Fitting a minibinder to a hookworm SCP domain

The binder covers a strand edge and a neighbouring helix on an SCP domain-containing protein from Necator americanus. The strand offers backbone hydrogen bonds, while the helix presents a leucine amid arginines and lysines.

Target sequence: MYQWAPFFLMLAFCRLGNFQEAPSCPENDQFTLNSTIRKQLYDRISKLSKPLKYDCGLESMGGLALNDPNKNMESLKPKKVLTYYVFGQSGANLERAIRLFVGKYRNEIKKLEKEEHFGCNYINANDKHQFICVFE

Starting binder, 63 residues: EIYGVEMDEKEFILFDELFDELEKANPEEREKILKEFREKKKDYPNFEDIAKIAEYDFAEEDQ

Folding the sequences together gives this model.
């Protein structure tokens, strides 16, 4: 039991260790992110900082900020906030834009030590993919 | 603390073309493509940042 059970469990963990279950958020919220986009952002960010847990409230706060005509971020202080605006029209190269966003902040995300939760959002506006992630 | 970065159209096109080449390549070819990119594009302001983002992204795909 001891010799083979840890070995088999370790192999199963190795295949599952890079994935946590995709988070779900209430779809009736005004700023609920598309679940496919949330999964891609979550999967990539959680690989870089495994203690972080997804928070639908932070996702909603990020969405409110992105949809503000003035991009007012005062309600997010003192949280850590990452934004990235990438040229691109709606639907075009979205997966690649997500890779750019997370890749640009790779080192900043890996350096997070005190934060326990994060949430992200996205809109396409003004010919740009616009991303936000909020950490606390 | 709030961070913000914007990628303009020229930088995106440069990155998009690099990704297109890397997606078609095997790992050995990727090393050559990245080396050539760094040599040919060293005069662009953020070329190394673009190269590192692409390099790490394709290395993570192999995991």
């Amino acid at each position: 039991m001891y010799q083979w059970a840890p070995f088999f469990l370790m192999l199963a963990f190795c295949r599952l260790g890079n994935f946590q279950e995709a988070p779900s958020c209430p779809e009736n919220d005004q700023f609920t992110l598309n679940s496919t986009i949330r999964k891609q952002l979550y999967d990539r960010i959680s690989k870089l900082s495994k203690p972080l847990k997804y928070d639908c409230g932070l996702e909603s706060m990020g969405g409110l900020a992105l949809n503000d005509p003035n991009k007012n971020m005062e309600s997010l202080k003192p949280k850590k906030v990452l934004t990235y605006y990438v040229f691109g029209q709606s639907g075009a190269n979205l997966e690649r834009a997500i890779r750019l966003f997370v890749g640009k902040y790779r080192n900043e995300i890996k350096k997070l030590e005190k934060e326990e939760h994060f949430g992200c959002n996205y809109i396409n506006a003004n010919d740009k993919h616009q991303f936000i992630c909020v950490f606390e | 603390e709030i961070y913000g970065v914007e990628m303009d159209e020229k930088e995106f096109i440069l990155f998009d073309e690099l990704f297109d080449e890397l997606e078609k390549a095997n790992p050995e070819e990727r090393e050559k493509i990245l080396k050539e990119f760094r040599e040919k594009k060293k005069d662009y302001p953020n070329f190394e940042d673009i190269a590192k983002i692409a390099e790490y992204d394709f290395a993570e795909e192999d995991q």

The binder's first strand and following loop run along target residues 79 to 87, and its first and third helices rest against the stretch from Arg96 to Arg106. All structures and binding outcomes here are computed, not measured in a lab.

Each variant modifies the working design, the best so far, and is compared with it. Substituted residues are always the binder's; Arg44 and all residues numbered above 63 are the target's.

1. Q: Do isoleucine in place of Glu6, lysine in place of Glu9 and asparagine in place of Tyr56 weaken binding? A: No, they are predicted to strengthen it, and all three carry forward. Loop position 6 gives up its salt bridge to target Lys128 but still touches Tyr85. Lys9 and Asn56 keep their predecessors' partners, Phe87 and Arg106. These contacts don't explain the gain.

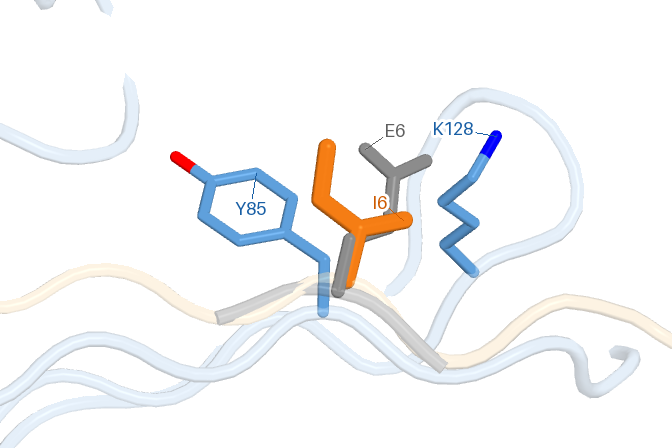
Isoleucine in place of Glu6 near target Tyr85 and Lys128, with the old side chain gray, the new one orange and target residues blue. Here and below, any dashes link polar atoms that lie close in one sampled model; the discussion ignores those that don't recur across predictions.

2. Q: What does glycine in place of Val5 do to binding? A: It strengthens predicted binding and joins the working design. The loop loses side-chain contact with target Tyr84 and Lys104 and backbone bonding to Thr83, keeping its bond to Tyr85. Ile6 shifts from Tyr85 to Lys128. Glycine's flexibility may let the loop settle with less strain.

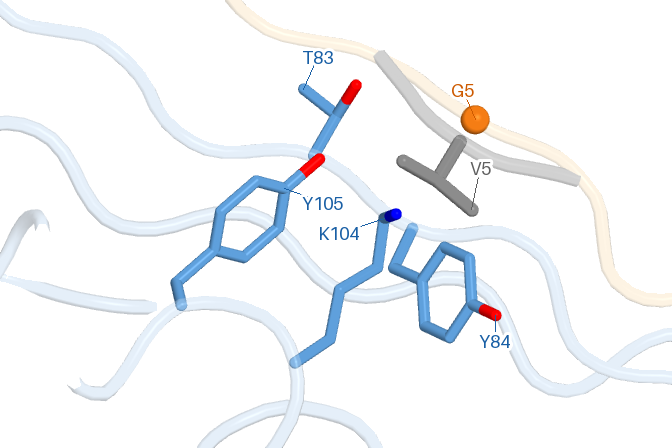
Glycine in place of Val5, with target Thr83, Tyr84, Lys104 and Tyr105.

3. Q: Would valine in place of Ile2, asparagine in place of Met7, serine in place of Glu23 and lysine in place of Glu60 strengthen the grip? A: No, the modelled grip is far weaker. Position 7 loses its nonpolar seat on target Tyr84, Val86 and Leu100 and its backbone bonds. Val2 moves to Thr83, suggesting a slipped strand. Salt bridges from positions 23 and 60 to target arginines also vanish.

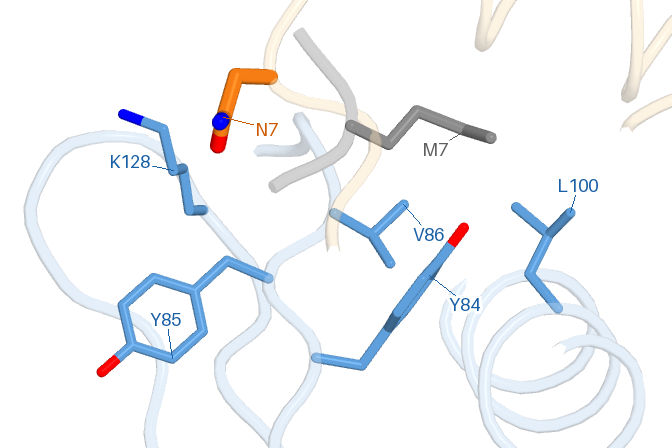
Asparagine in place of Met7, with target Tyr84, Tyr85, Val86, Leu100 and Lys128.

4. Q: How does a variant with phenylalanine in place of Lys9, glutamine in place of Asp20 and asparagine in place of Ile53 fare? A: Far worse, by prediction. Ile53, on the third helix, lies against target Leu100, Gly103 and Lys104; polar asparagine retains only Gly103. Neutral Gln20 loses the salt bridge to Arg96. Phe9 adds contact with Gly88, apparently too little to compensate.

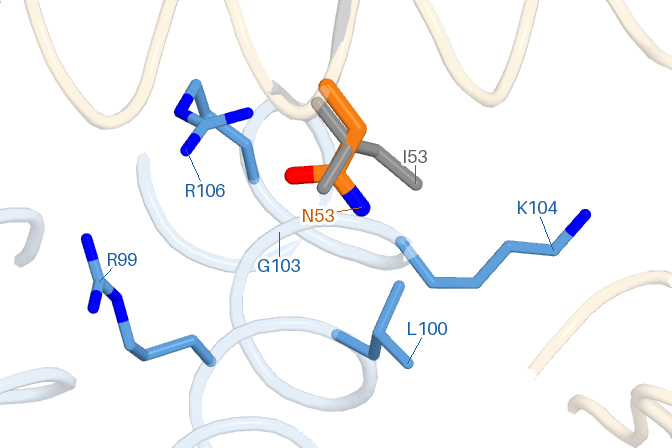
Asparagine in place of Ile53, with target Leu100, Gly103 and Lys104.

5. Q: Does serine in place of Ile6 leave binding better or worse? A: Neither; computed binding is about equal, and Ile6 stays. Serine touches target Tyr85 instead of Lys128, suggesting that this loop position does not need a large hydrophobic side chain.

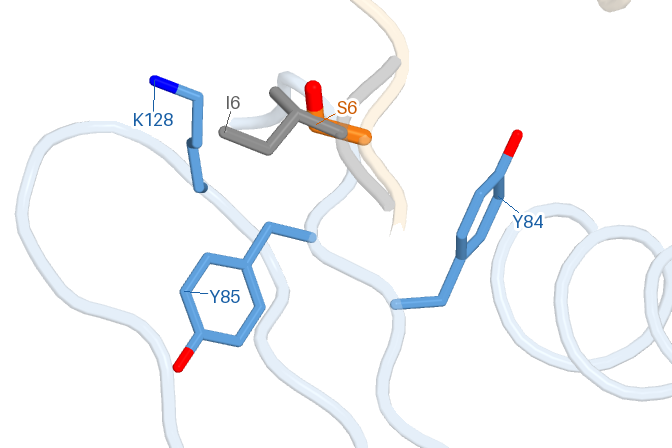
Serine in place of Ile6, with target Tyr84, Tyr85 and Lys128.

6. Q: Would glutamine in place of Glu1, tryptophan in place of Tyr3, phenylalanine in place of Glu23 and glutamine in place of Glu60 be a step backward? A: Yes, predicted binding worsens. The strand keeps its backbone bonds, though position 1 loses target Lys80 and position 3 loses Glu108. Removing the helical glutamates breaks salt bridges to Arg96, Arg99 and Arg106, a plausible cost on so positive a surface.

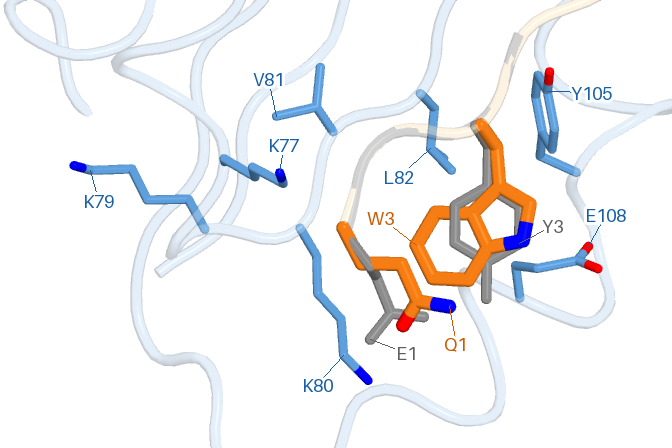
Tryptophan in place of Tyr3 and glutamine in place of Glu1, with target Lys80, Leu82, Tyr105 and Glu108.

7. Q: Do alanine in place of Ile6, tyrosine in place of Phe15, methionine in place of Phe19 and threonine in place of Ile53 weaken binding? A: Yes, they are expected to. Tyr15 preserves its contacts, but Ala6 only grazes the target, Met19 lets go of Arg99, and Thr53 keeps just Leu100. Thinner coverage of the target helix may be responsible.

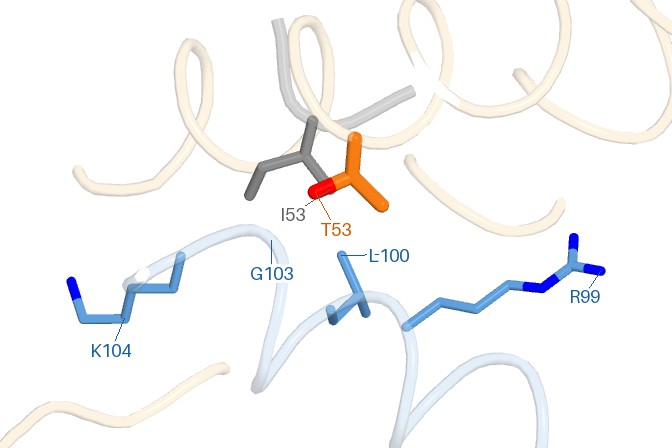
Threonine in place of Ile53, with target Leu100, Gly103 and Lys104.

8. Q: What do phenylalanine in place of Ile2, asparagine in place of Asp16, tyrosine in place of Phe19 and proline in place of Glu61 do to binding? A: Nothing notable; predicted binding holds steady, and none is kept. Phe2 additionally reaches target Leu76, Asn16 trades a salt bridge for hydrogen bonding to Arg96, and Tyr19 adds a hydrogen bond to Arg99. Pro61 gives up only a marginal contact. Gains and losses may cancel.

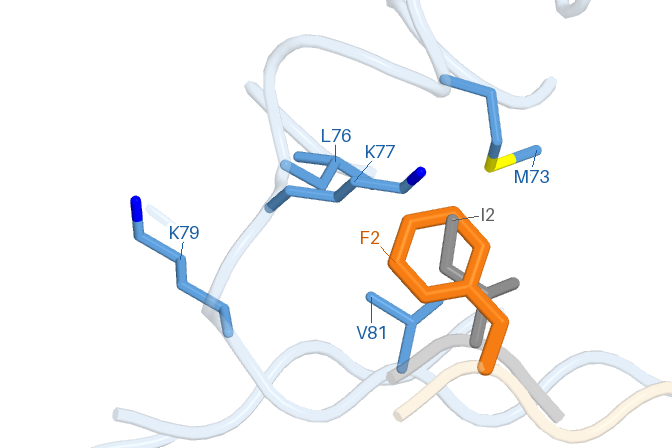
Phenylalanine in place of Ile2, with target Met73, Leu76, Lys77 and Val81.

9. Q: Would valine in place of Ile2, alone, strengthen the grip? A: No, modelled binding stays roughly where it was, so Ile2 remains. The shorter side chain loses target Met73 but holds Lys77 and Val81. Valine by itself is therefore unlikely to explain the drop in variant 3.

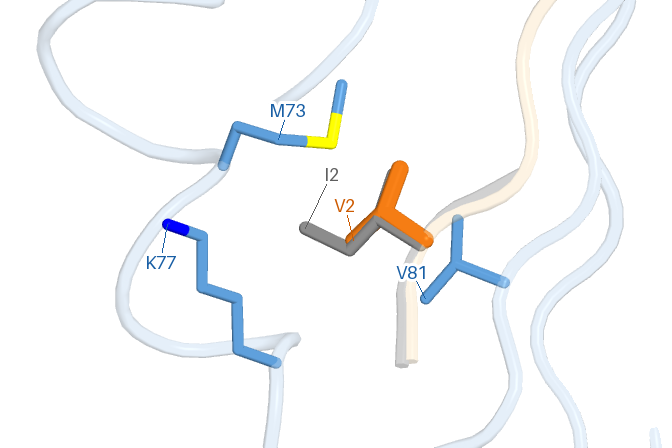
Valine in place of Ile2, with target Met73, Lys77 and Val81.

10. Q: How does the binder fare with tryptophan in place of Lys9 and tyrosine in place of both Ile53 and Asp57? A: Far worse in the prediction, which yields no trustworthy arrangement of the complex. Asp57 had paired with target Arg44 and Arg99, and Ile53 had covered Leu100. Two bulky rings might crowd this helix face, but their contacts cannot be read.

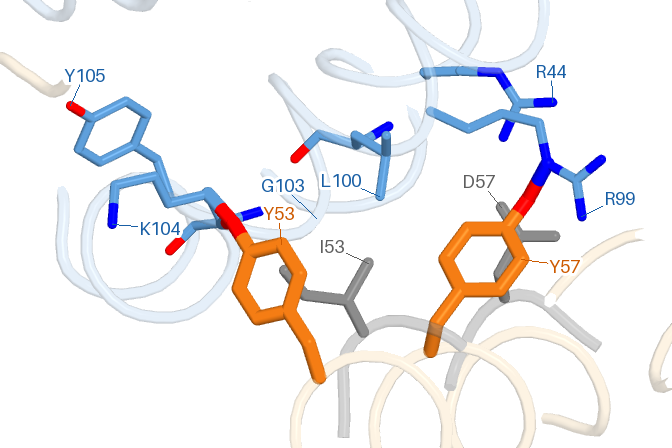
Tyrosine in place of Ile53 and Asp57, with target Arg44, Arg99, Leu100 and Lys104.

11. Q: Is binding better or worse with tyrosine in place of Glu1, methionine in place of both Phe15 and Phe19, and proline in place of Phe58? A: Much worse, as computed. Tyr1 keeps backbone bonding only to target Val81, Met15 loses Arg96, and Met19 swaps Arg99 for Leu100. Proline may distort the third helix, where Asp57 loses its salt bridge to Arg44 and Glu60 its bridge to Arg106.

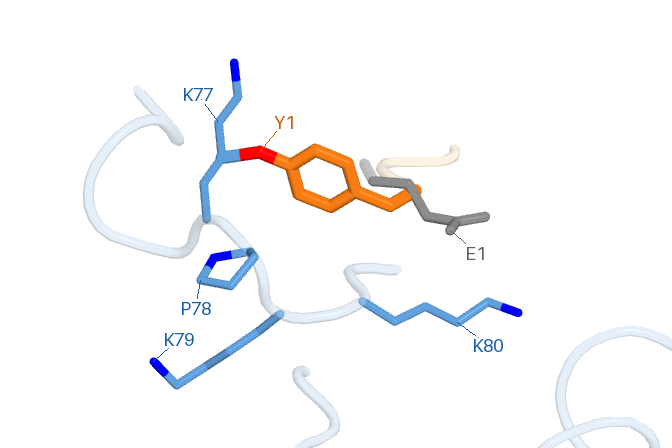
Tyrosine in place of Glu1, with target Lys77, Pro78, Lys79 and Lys80.

12. Q: Would tyrosine in place of both Glu1 and Asp20, with phenylalanine in place of both Gly5 and Ile6, be a step backward? A: Yes, expected binding worsens. The phenylalanines add contacts with target Tyr84, Tyr85, Lys104 and Tyr105. However, Tyr20 cannot form the salt bridge to Arg96, and Tyr1 sheds backbone bonds. More contact need not mean a better fit.

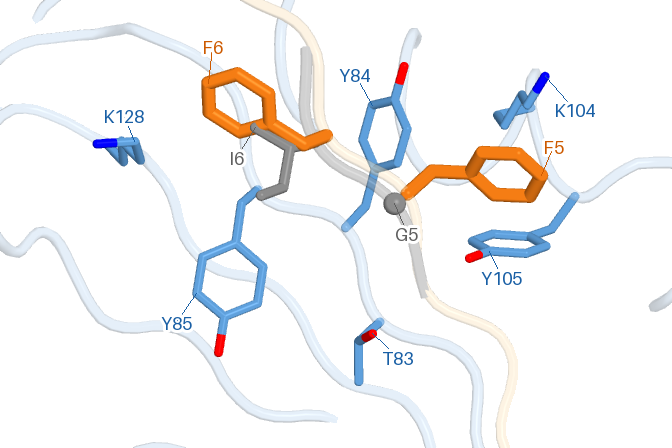
Phenylalanine in place of Gly5 and Ile6, with target Tyr84, Tyr85, Lys104, Tyr105 and Lys128.

13. Q: Do arginine in place of Met7, methionine in place of Asp16 and histidine in place of Phe58 weaken binding? A: Yes, the predicted loss is large. Arg7 abandons methionine's packing and backbone bonds, probably because a charge suits the Val86 and Leu100 patch poorly. Met16 touches target Arg96 without a salt bridge, while position 58 remains peripheral.

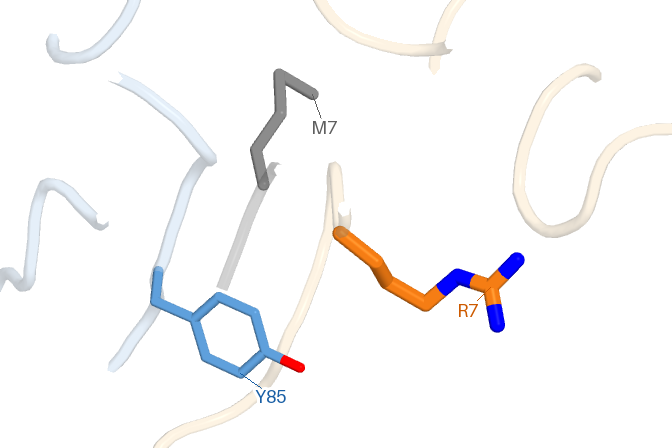
Arginine in place of Met7 near target Tyr85, with the old binder laid onto the new pose.

14. Q: What do threonine in place of Gly5, tryptophan in place of Ile53 and glutamate in place of Asp57 do to binding? A: They greatly weaken it in the model. Thr5 gains contacts, including a hydrogen bond to target Tyr105, and Glu57 keeps both salt bridges. Trp53 loses Lys104, and Glu23 parts from Arg99. These modest changes hardly explain the drop, though tryptophan may be too bulky.

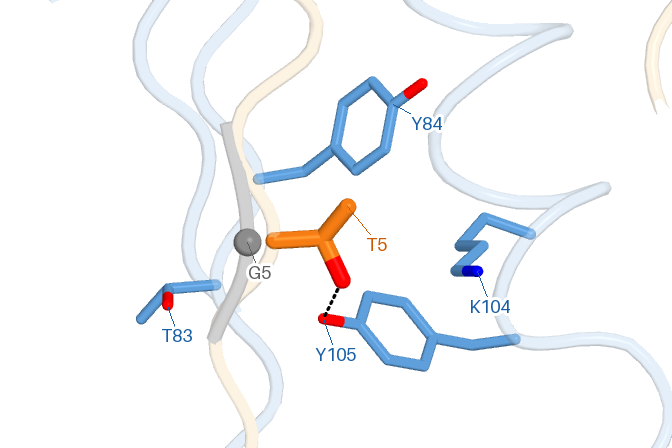
Threonine in place of Gly5, with target Thr83, Tyr84, Lys104 and Tyr105.

15. Q: Would methionine in place of Glu1 strengthen the grip? A: No, predicted binding barely moves, and Glu1 stays. Methionine keeps backbone bonding to target Val81 but loses Lys77, Lys79 and Lys80. Those contacts seem dispensable, so their loss probably doesn't explain variants 11 and 12.

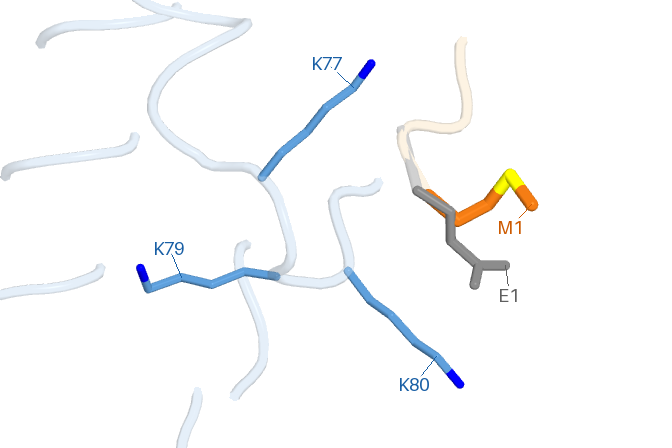
Methionine in place of Glu1, with target Lys77, Lys79 and Lys80.

16. Q: How does a variant with asparagine in place of Glu1, serine in place of Ile6, isoleucine in place of Asp57 and glutamate in place of Gln63 fare? A: Better, by prediction, and all four carry forward. Asn1 preserves the backbone bonds and Ser6 touches target Tyr85. Ile57 gives up its salt bridges but still leans on Arg99, while the previously idle tail pairs with Arg106 through Glu63. Asn56 gains a hydrogen bond to the Gly103 backbone and Ile53 reaches Tyr84, so the third helix may sit more snugly. No single substitution can be credited.

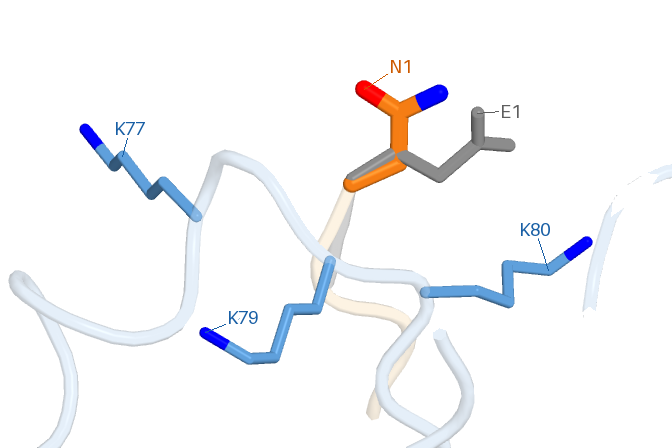
Asparagine in place of Glu1, with target Lys77, Lys79 and Lys80.

17. Q: Do tryptophan in place of Asn1, isoleucine in place of Gly5 and aspartate in place of Phe19 leave binding better or worse? A: Far worse, as modelled. Trp1 loses its backbone bonds, and Ile2 leaves target Met73 and Lys77. Ile5 refills the space beside Tyr84 and Lys104. Asp19 forms salt bridges to Arg96 and Arg99, yet these may not replace the ring's packing.

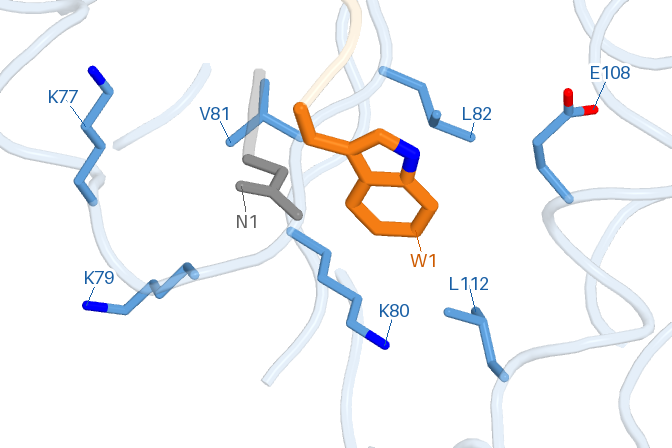
Tryptophan in place of Asn1, with target Lys77, Lys79, Lys80 and Val81.

The best design is variant 16, which includes the changes from variants 1 and 2, apart from Ile6 giving way to serine. It is predicted to bind far better than the start, with a confidently modelled interface.

Final sequence: NIYGGSMDKKEFILFDELFDELEKANPEEREKILKEFREKKKDYPNFEDIAKIAENIFAEEDE

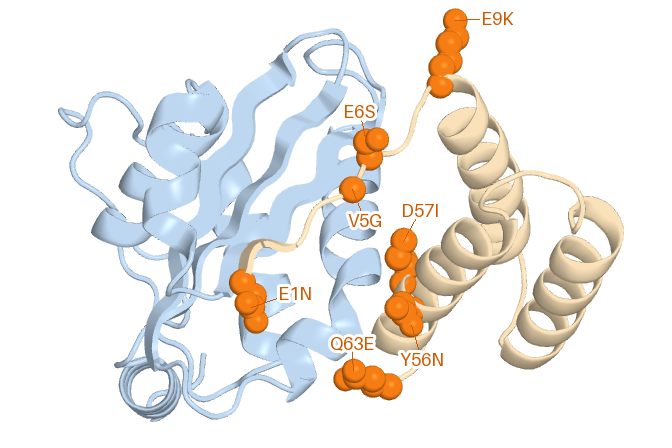
The final complex, with the target pale blue, the binder pale orange and side chains that differ from the start as orange spheres.

The predictions favor a binder that pairs its backbone with the target strand, through Tyr3, Gly5 and Met7, and covers target Val86 and Leu100 with the hydrophobic Met7, Phe12, Phe15 and Ile53. They favor glycine at position 5 and an aromatic ring at 19, while positions 1, 2 and 6 tolerate some variety. Acidic side chains suit the target's arginines: Asp16, Asp20 and Glu23 for Arg96, Glu61 for Arg99 and Glu63 for Arg106.

The changes to avoid, judging from variants with several substitutions each, are polar or charged residues at 7, polar or bulky ones at 53, loss of the acids at 20 and 23, and proline at 58. Refilling position 5 also looks unfavorable, even when it adds contacts.